User: What surface of mouse alpha-tocopherol transfer protein-like (Ttpal) does this nanobody cover?

Target: MSEESDSLRTSPSVASLSENELPLPPPDPPGYVCSLTEDLVTKAREELQEKPEWRLRDVQALRDMVRKEYPYLSTSLDDAFLLRFLRARKFDYDRALQLLVNYHGCRRSWPEVFSNLRPSALKDVLNSGFLTVLPHTDPRGCHVLCIRPDRWIPSNYPITENIRAVYLTLEKLIQSEETQVNGIVILADYKGVSLSKASHFGPFIAKKVIGILQDGFPIRIKAVHIVNEPRIFKGIFAIIKPFLKEKIANRFFLHGSDLNSLHTNLPRNILPKEYGGTAGELDTASWNAVLLASEEDFVKEFCQPMPACDNLLGQPLLPEGLISDAQCDDSMRAMKSQLYSCY

Starting nanobody: QVQLQESGGGLVQPGGSLRLSCAASGFTFSSYEMSWVRQAPGEGREWVSSISSSGSTIYYADSVKGRFTIARDNVKNTLYLLMDSLKSDDTAVYYCARGYDEESYYGFDYWGQGTQVTVSS

In silico complex, binder last:
């Protein structure tokens, strides 16, 4: 029986034919409509190897690989969902499959963060102003995720609530096809962060959070701008740096109190006045409202009971340790072992 | 040795035009995003425009949209900035800067020495 979305095939795969001899690609399926502008289609083609004429074929190839290699994995197989993973891995099928498996494994292996992940469960974090998304994108179309650790009082709620709010926000942001193509930028304000507060983000939590962001979540992080960092920040950064891929580590920009350095990268007209900008005062209420308006969608997608087959058949949810692109062969063996332990 | 050398600055009247050039050497120019960044006297550096490695994706700061045009010639390894309708606020040293890679439009690892543009009557 065919593993493709179409129940019948009239011809064999044409992947070996020259481009000039290939039949026209099939139309997009009824449930997916591409929302990218012409400029974003061009950007996706050049940066991500996304070819609109072959997009449905590429999605179908990933779907078939999931069915063949992970037949008991509980995952959406919708075109729009799978496309996030292809885009995050530049349409490399093997790496996109690995990212998809890691995405689900991470969510199942860390219930303190991923259980009941919905806006109404996080009102303490949202009301604290620990994070927001700035109302304007930067000139390259990236949303700016603003994180303010000084707003977190550890006695009010544990650090895992901050981590939950980050992933809640990332889940909302990746629904946008523009964000899937453009990526995001992070602005982290370390004003007032003490060594005592920083110690809550130790090597164990740092490894998990960074590992998920790099290898378990289909988002592209273009830059991390650090401002107002205390002198101890180099020590804090040294704890997280071993878990960063070199390319990602090179995207950390430390500005200190020099807002002119920040403005070289983020124009003043998209920044609030707290960071030397002209876009008004920092507004956390608008993003909180966006999240809360999505409450029913989050409950529907992320707060349903885990399917019984994931729990009863011993199939592993995720291999021990997250799989990097460089460790693919050894990681595939470990991943299969984890899948069998689930069943 | 990565080298970026700007030229084409000068004194021009308001409403005038200039063309800046940046000659690149010591690296594979066609593999990198390139940017123009300017610094007015007593001010911080301000990003002006960026162009992807192929030239197909172009970004401008709001302050220069519709007046400035960025271009690149990957055969001659040269970055250009055509500046039209110049204003006194455009007075600055203009720097050619190389991005880290094609996917990151932020962060610059190499800079030229700059070329002065002065807009005054």
């Amino acid at each position: 029986m065919s593993e493709e979305s179409d129940s019948l095939r009239t011809s064999p795969s044409v992947a070996s034919l020259s481009e000039n001899e290939l039949p026209l690609p099939p139309p997009d399926p009824p449930g997916y409509v591409c929302s990218l502008t012409e400029d974003l289609v061009t950007k996706a083609r050049e940066e991500l190897q996304e070819k609109p004429e072959w997009r449905l074929r590429d999605v179908q190839a990933l779907r078939d690989m999931v069915r063949k290699e992970y037949p008991y994995l509980s995952t959406s197989l919708d075109d729009a969902f799978l496309l996030r993973f292809l885009r995050a891995r530049k349409f490399d099928y093997d790496r996109a499959l690995q990212l998809l498996v890691n995405y689900h494994g991470c969510r199942r292996s860390w219930p303190e963060v991923f259980s009941n992940l919905r806006p109404s469960a996080l009102k303490d974090v949202l009301n604290s102003g620990f994070l927001t998304v700035l109302p304007h994108t930067d000139p390259r179309g990236c949303h700016v995720l603003c994180i303010r650790p000084d707003r977190w009082i550890p006695s009010n709620y544990p650090i895992t609530e901050n981590i939950r709010a980050v992933y809640l926000t990332l889940e909302k942001l990746i629904q946008s096809e523009e964000t899937q193509v453009n990526g995001i930028v992070i602005l982290a304000d370390y004003k007032g962060v003490s060594l005592s507060k920083a110690s809550h983000f130790g090597p164990f939590i740092a490894k998990k959070v960074i590992g998920i962001l790099q290898d378990g979540f289909p988002i592209r992080i273009k830059a991390v701008h650090i401002v107002n960092e205390p002198r101890i920040f180099k020590g804090i950064f040294a704890i997280i740096k071993p878990f960063l891929k070199e390319k990602i580590a090179n995207r950390f920009f430390l500005h200190g109190s020099d807002l002119n350095s920040l403005h070289t990268n983020l124009p003043r007209n998209i920044l609030p006045k707290e960071y030397g900008g002209t876009a008004g005062e920092l507004d956390t209420a608008s993003w909180n409202a966006v999240l809360l308006a999505s409450e029913e969608d989050f409950v529907k997608e992320f707060c349903q009971p885990m399917p019984a087959c994931d729990n009863l058949l011993g199939q592993p949810l995720l291999p021990e340790g997250l799989i990097s692109d460089a460790q693919c062969d050894d990681s595939m063996r470990a991943m299969k072992s984890q899948l069998y332990s689930c069943y | 040795q990565v080298q970026l050398q700007e030229s084409g600055g000068g004194l021009v009247q308001p409403g005038g035009s200039l063309r800046l050039s940046c000659a690149a050497s010591g690296f594979t120019f066609s593999s990198y995003e390139m940017s123009w960044v300017r610094q007015a006297p007593g001010e911080g550096r301000e990003w002006v425009s960026s162009i992807s490695s192929s030239g197909s994706t172009i970004y401008y700061a709001d302050s220069v949209k519709g007046r400035f045009t960025i271009a690149r010639d990957n055969v001659k390894n040269t970055l250009y900035l055509l500046m039209d309708s110049l204003k006194s606020d455009d007075t600055a040293v203009y720097y050619c800067a190389r991005g880290y890679d094609e996917e990151s439009y932020y962060g610059f690892d190499y800079w030229g020495q700059g070329t002065q543009v002065t807009v005054s009557s």

Advisor: It covers a largely polar patch that includes the target's Asp138 to Arg140 loop, helical residues around Glu46 and Thr264, and the basic Lys90, Lys222, Lys247 and Arg251. Numbering is sequential along each chain, not by an antibody scheme. None of these binders has been made or tested; structures and binding effects alike are predictions.

User: Taking the start as the reference, is binding better after F108L+Y110V, or not?

Advisor: Not better; it's predicted to be worse. In CDR3, Phe108 rests against target Thr264, whereas the smaller leucine only grazes Thr264 and Asn265. Binder Tyr100 and Tyr106 also lose some packing. Position 110 makes no lasting contact either way, but the two swaps aren't separated.

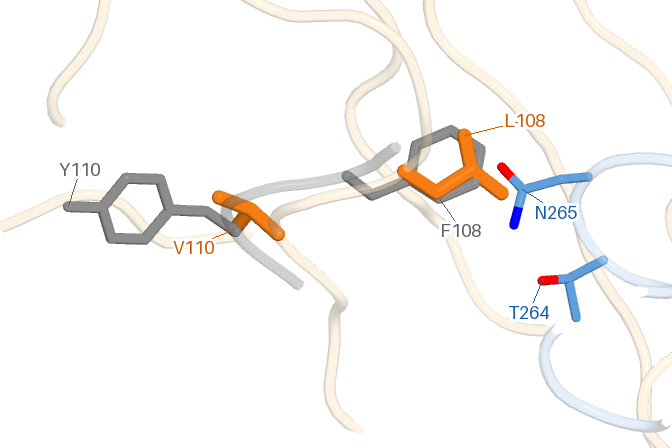
F108L+Y110V near target Thr264 and Asn265, with old side chains gray, new ones orange and target residues blue. These views use one predicted model apiece and draw its polar contacts as dashes; the description keeps to bonds found in a majority of the models.

User: How does Y106F+F108M+Y110V alter the interaction?

Advisor: The predicted interaction is diminished. Without its hydroxyl, CDR3 residue 106 loses the hydrogen bond to target Asp138, and its ring trades Val185 and Ala223 for Pro139 and Arg140. Binder Met108 also fails to hold target Thr264. Either loss could matter.

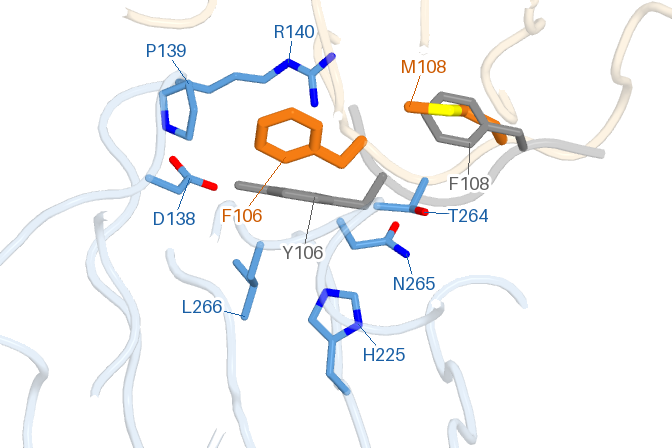
Y106F+F108M among target residues including Asp138, Arg140, Thr264 and Asn265.

User: Is E33S+F108M+Y110V deleterious to binding?

Advisor: No, it's computed to be slightly advantageous and becomes the reference. Ser33 in CDR1 gives up a salt bridge to target Arg140, and binder Ser50 loses its hydrogen bond to that arginine. Here Met108 keeps the contact with target Thr264. These contacts don't explain the gain.

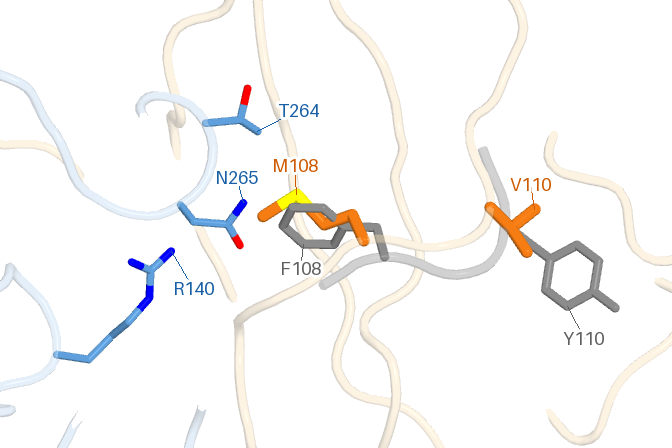
F108M+Y110V with target Arg140, Thr264 and Asn265.

User: Suppose S33E+E103D were present. Would this be a poorer binder?

Advisor: Yes, a poorer one is predicted. Glu103 in CDR3 forms salt bridges with target Lys90, Arg220, Lys222 and Lys247, while aspartate keeps only Lys90, plausibly because it is too short to span the cluster. Binder Glu33 regains target Arg140, without rescuing the variant.

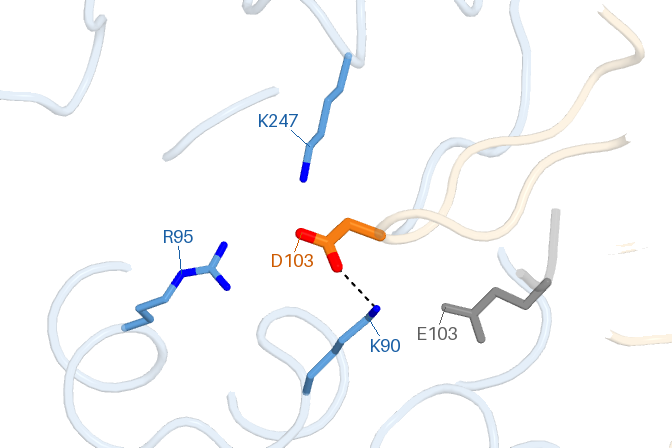
E103D with target Lys90, Arg95 and Lys247, the old binder overlaid on the new pose.

User: Is binding better after S53W?

Advisor: Not better; predicted binding is about unchanged. Serine and tryptophan at this CDR2 position both merely brush target Glu46, so the large ring apparently finds little to cover. The reference keeps serine.

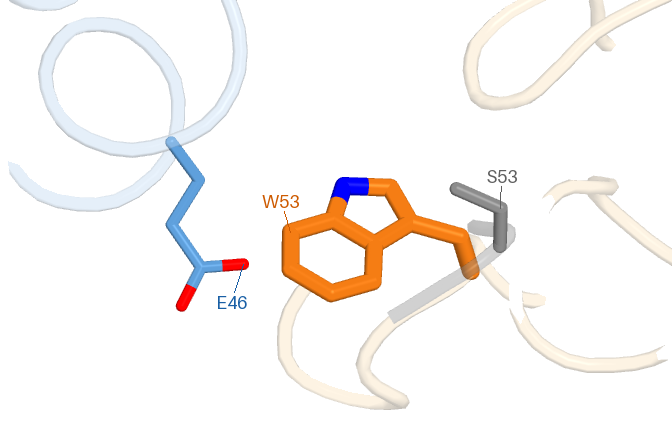
S53W beside target Glu46.

User: What does S33E+E102T+S104T do to the interaction?

Advisor: It's predicted to be greatly diminished. In the reference's CDR3, Glu102 pairs with target Lys90, and Ser104 skims target Lys222 and Arg251. Threonine removes the charge at 102 and adds a branch at 104, but the variant can't be placed reliably on the target, so the cause is uncertain.

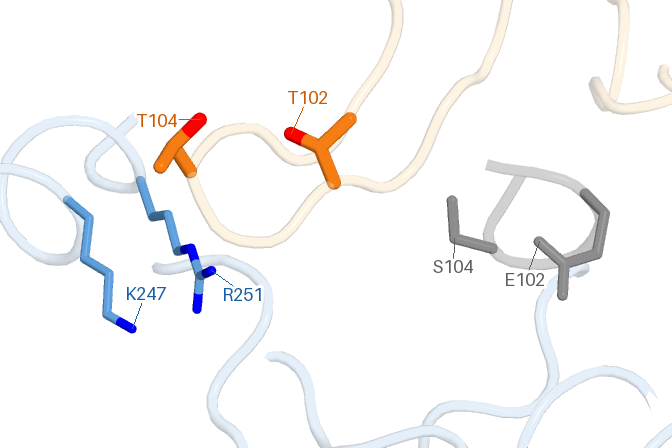
E102T+S104T with target Lys247 and Arg251, the old binder overlaid on the new pose.

User: Is S33E+E102S+S104G deleterious?

Advisor: Yes, it's predicted to be. Neutral Ser102 loses the salt bridge to target Lys90, and Gly104 hardly reaches the target and may loosen the loop. Binder Tyr105 also loses its hydrogen bond to target Glu47, while Glu33 again pairs with target Arg140. No single swap can be blamed.

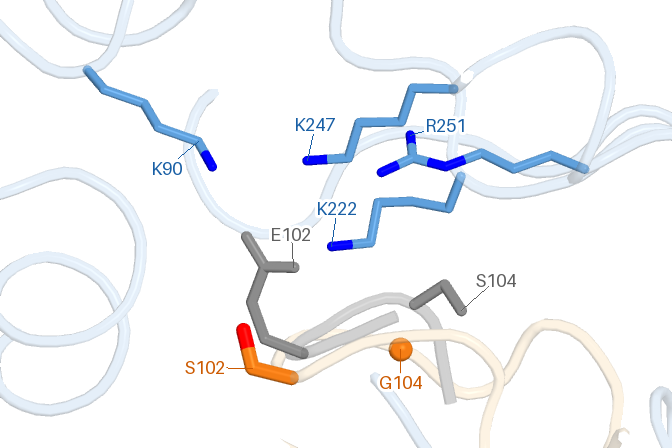
E102S+S104G with target Lys90, Lys222, Lys247 and Arg251.

User: Suppose M108Y were present. Would binding be poorer?

Advisor: No, it's predicted to be far better, and this becomes the reference. Methionine leans on target Thr264, whereas tyrosine lies against Asn265 and hydrogen-bonds to it. The binder's framework residues Arg45 and Trp47 also gain backbone hydrogen bonds with target Thr264. A ring with a polar tip seems to suit this polar stretch of helix.

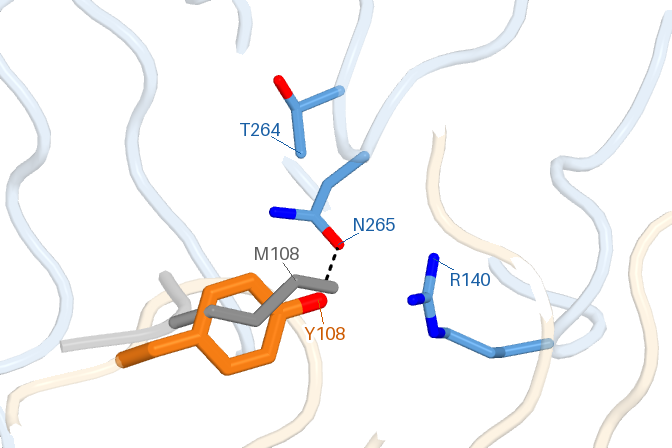
M108Y with target Arg140, Thr264 and Asn265.

User: Is binding better after S33E+R98K+Y108M, or not?

Advisor: No, it's computed to be far worse. Met108 loses the hydrogen bond to target Asn265 and only grazes Thr264. Glu33 recovers its salt bridge, and CDR3 residue 98 has no stable target contact either way. Undoing the tyrosine probably accounts for much of the drop, given its effect alone.

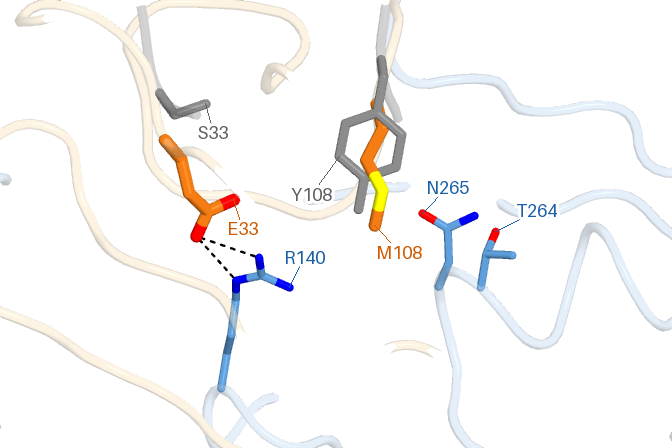
S33E+Y108M with target Arg140, Thr264 and Asn265.

User: How does S31R alter the interaction?

Advisor: The modelled interaction is diminished. Neither side chain at this CDR1 position engages the target. Elsewhere, binder Trp47 and Thr57 lose hydrogen bonds to target Thr264 and Glu46, respectively, while other contacts form, leaving no clear explanation.

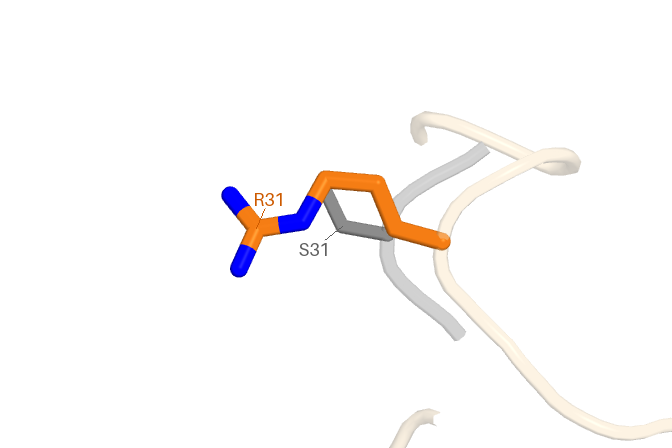
S31R, with no target residue near enough to draw.

User: Is S33E+Y105W+Y108M deleterious?

Advisor: Yes, severely so in the prediction. Tyr105 in CDR3 hydrogen-bonds to target Glu47 and holds Arg140 through packing and a backbone hydrogen bond. Tryptophan, bulkier and lacking the hydroxyl, just rests on target Lys222. Glu33's salt bridge returns and Tyr108's hydrogen bond goes too, so tryptophan's share is unclear.

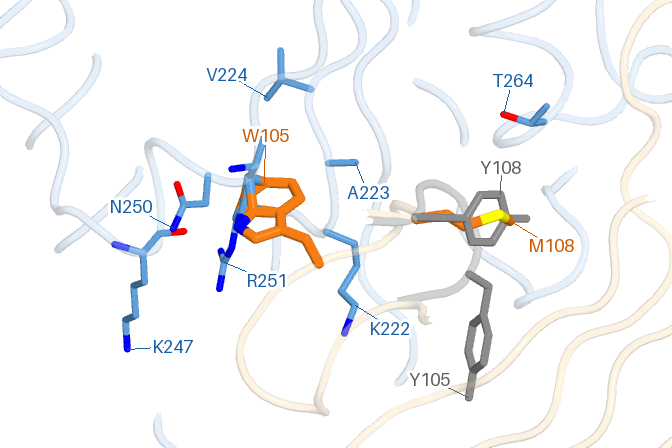
Y105W+Y108M with target residues including Lys222, Arg251 and Thr264, the old binder overlaid on the new pose.

User: Suppose S31R+S50V were present. Would it be a poorer binder?

Advisor: No, a slightly better one is predicted, and it becomes the reference. Ser50 in CDR2 scarcely meets target Arg140, whereas valine packs against it, perhaps using the arginine's nonpolar stem. Binder Arg31 still has no partner. Since S31R alone fares worse, valine probably supplies the gain.

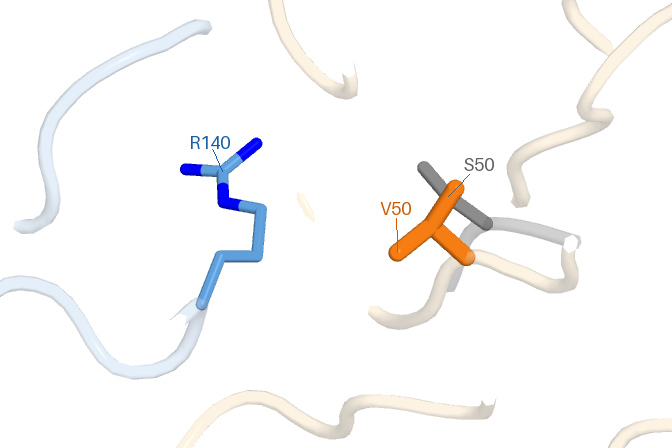
S50V beside target Arg140.

User: Is binding better after S33T+A61V?

Advisor: Not better; it's expected to be about the same, so the reference stays. Framework Val61 reaches target Pro267, which alanine doesn't, while Thr33 makes no lasting contact. Binder Asp101 loses its salt bridge to target Arg251, so gains and losses may cancel.

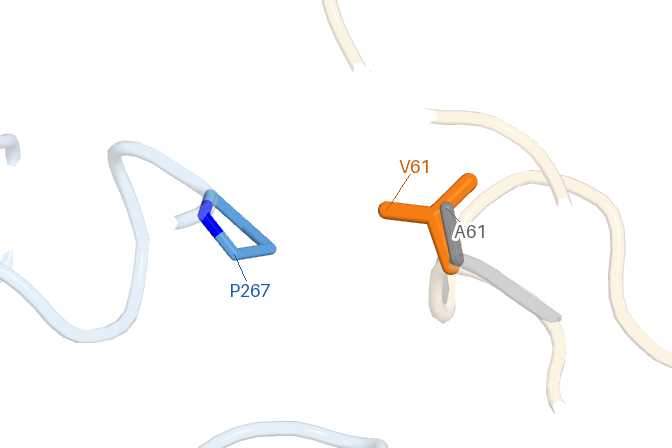
A61V beside target Pro267.

User: How does S33T alone alter the interaction?

Advisor: It leaves the predicted interaction essentially unaltered. Neither small side chain holds on to the target, and Ser33 is kept.

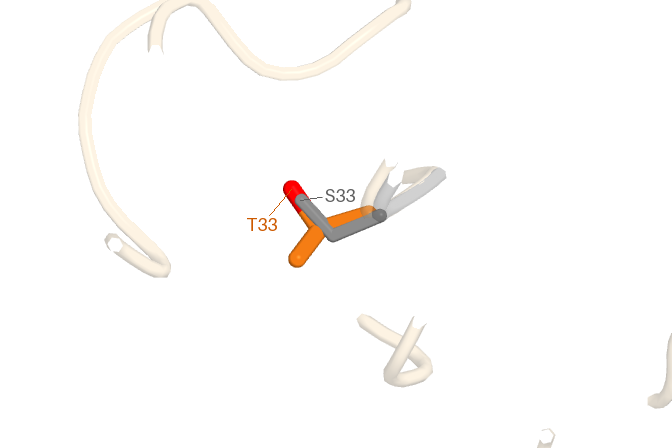
S33T, with no target residue close enough to show.

User: Is S53W+A61V deleterious?

Advisor: No, it's computed to be neutral, and neither swap is kept. Val61 again meets target Pro267 and Trp53 skims target Glu46, while binder Glu103 trades target Arg251 for Arg220. Extra bulk at these sites seems to add little.

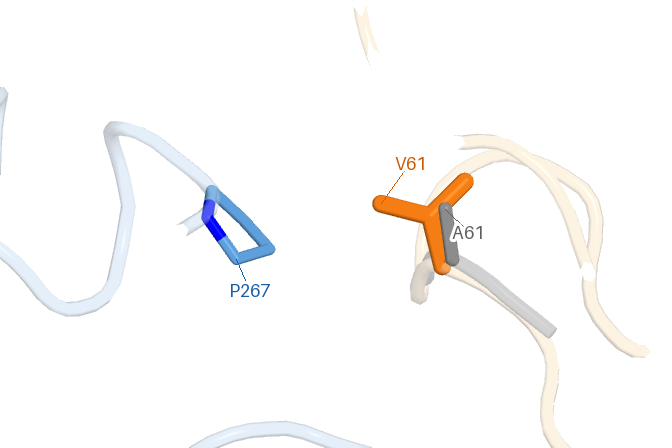
A61V next to target Pro267.

User: Which design is best overall?

Advisor: The one carrying S31R+E33S+S50V+F108Y+Y110V. It is predicted to bind far better than the start, with a confidently modelled interface.

Final nanobody: QVQLQESGGGLVQPGGSLRLSCAASGFTFSRYSMSWVRQAPGEGREWVSVISSSGSTIYYADSVKGRFTIARDNVKNTLYLLMDSLKSDDTAVYYCARGYDEESYYGYDVWGQGTQVTVSS

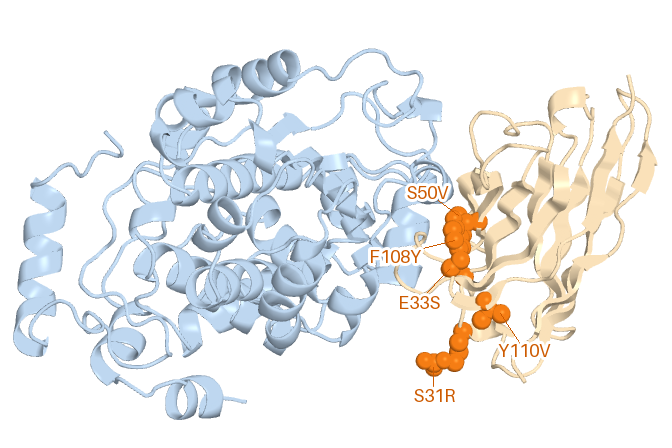
The whole final complex, target pale blue and binder pale orange, with side chains that differ from the start as orange spheres.

User: What does this target want from a binder?

Advisor: The predictions favor a CDR3 rich in acids and tyrosines. The clearest preference is tyrosine at 108, which in the final design hydrogen-bonds to the backbone of target Thor264. Binder Tyr105 and Tyr106 pack around target Arg140 and hydrogen-bond to Glu47 and Asp138, respectively. Binder Asp101 and the long Glu103 meet the basic cluster.

Outside CDR3, a small hydrophobic residue at 50 appears to help, joining binder Trp47 and Tyr59 against target Arg140, while binder Ser54 and Ser56 hold target Glu46. Serine or threonine suffices at 33, and enlarging 53 or 61 brings no predicted benefit.

The predictions disfavor replacing Tyr108 with methionine or adding Arg31 alone. They also disfavor variants that shorten Glu103, replace Glu102 and Ser104, alter Tyr105 or Tyr106, or restore Glu33, although that evidence comes only from combined swaps.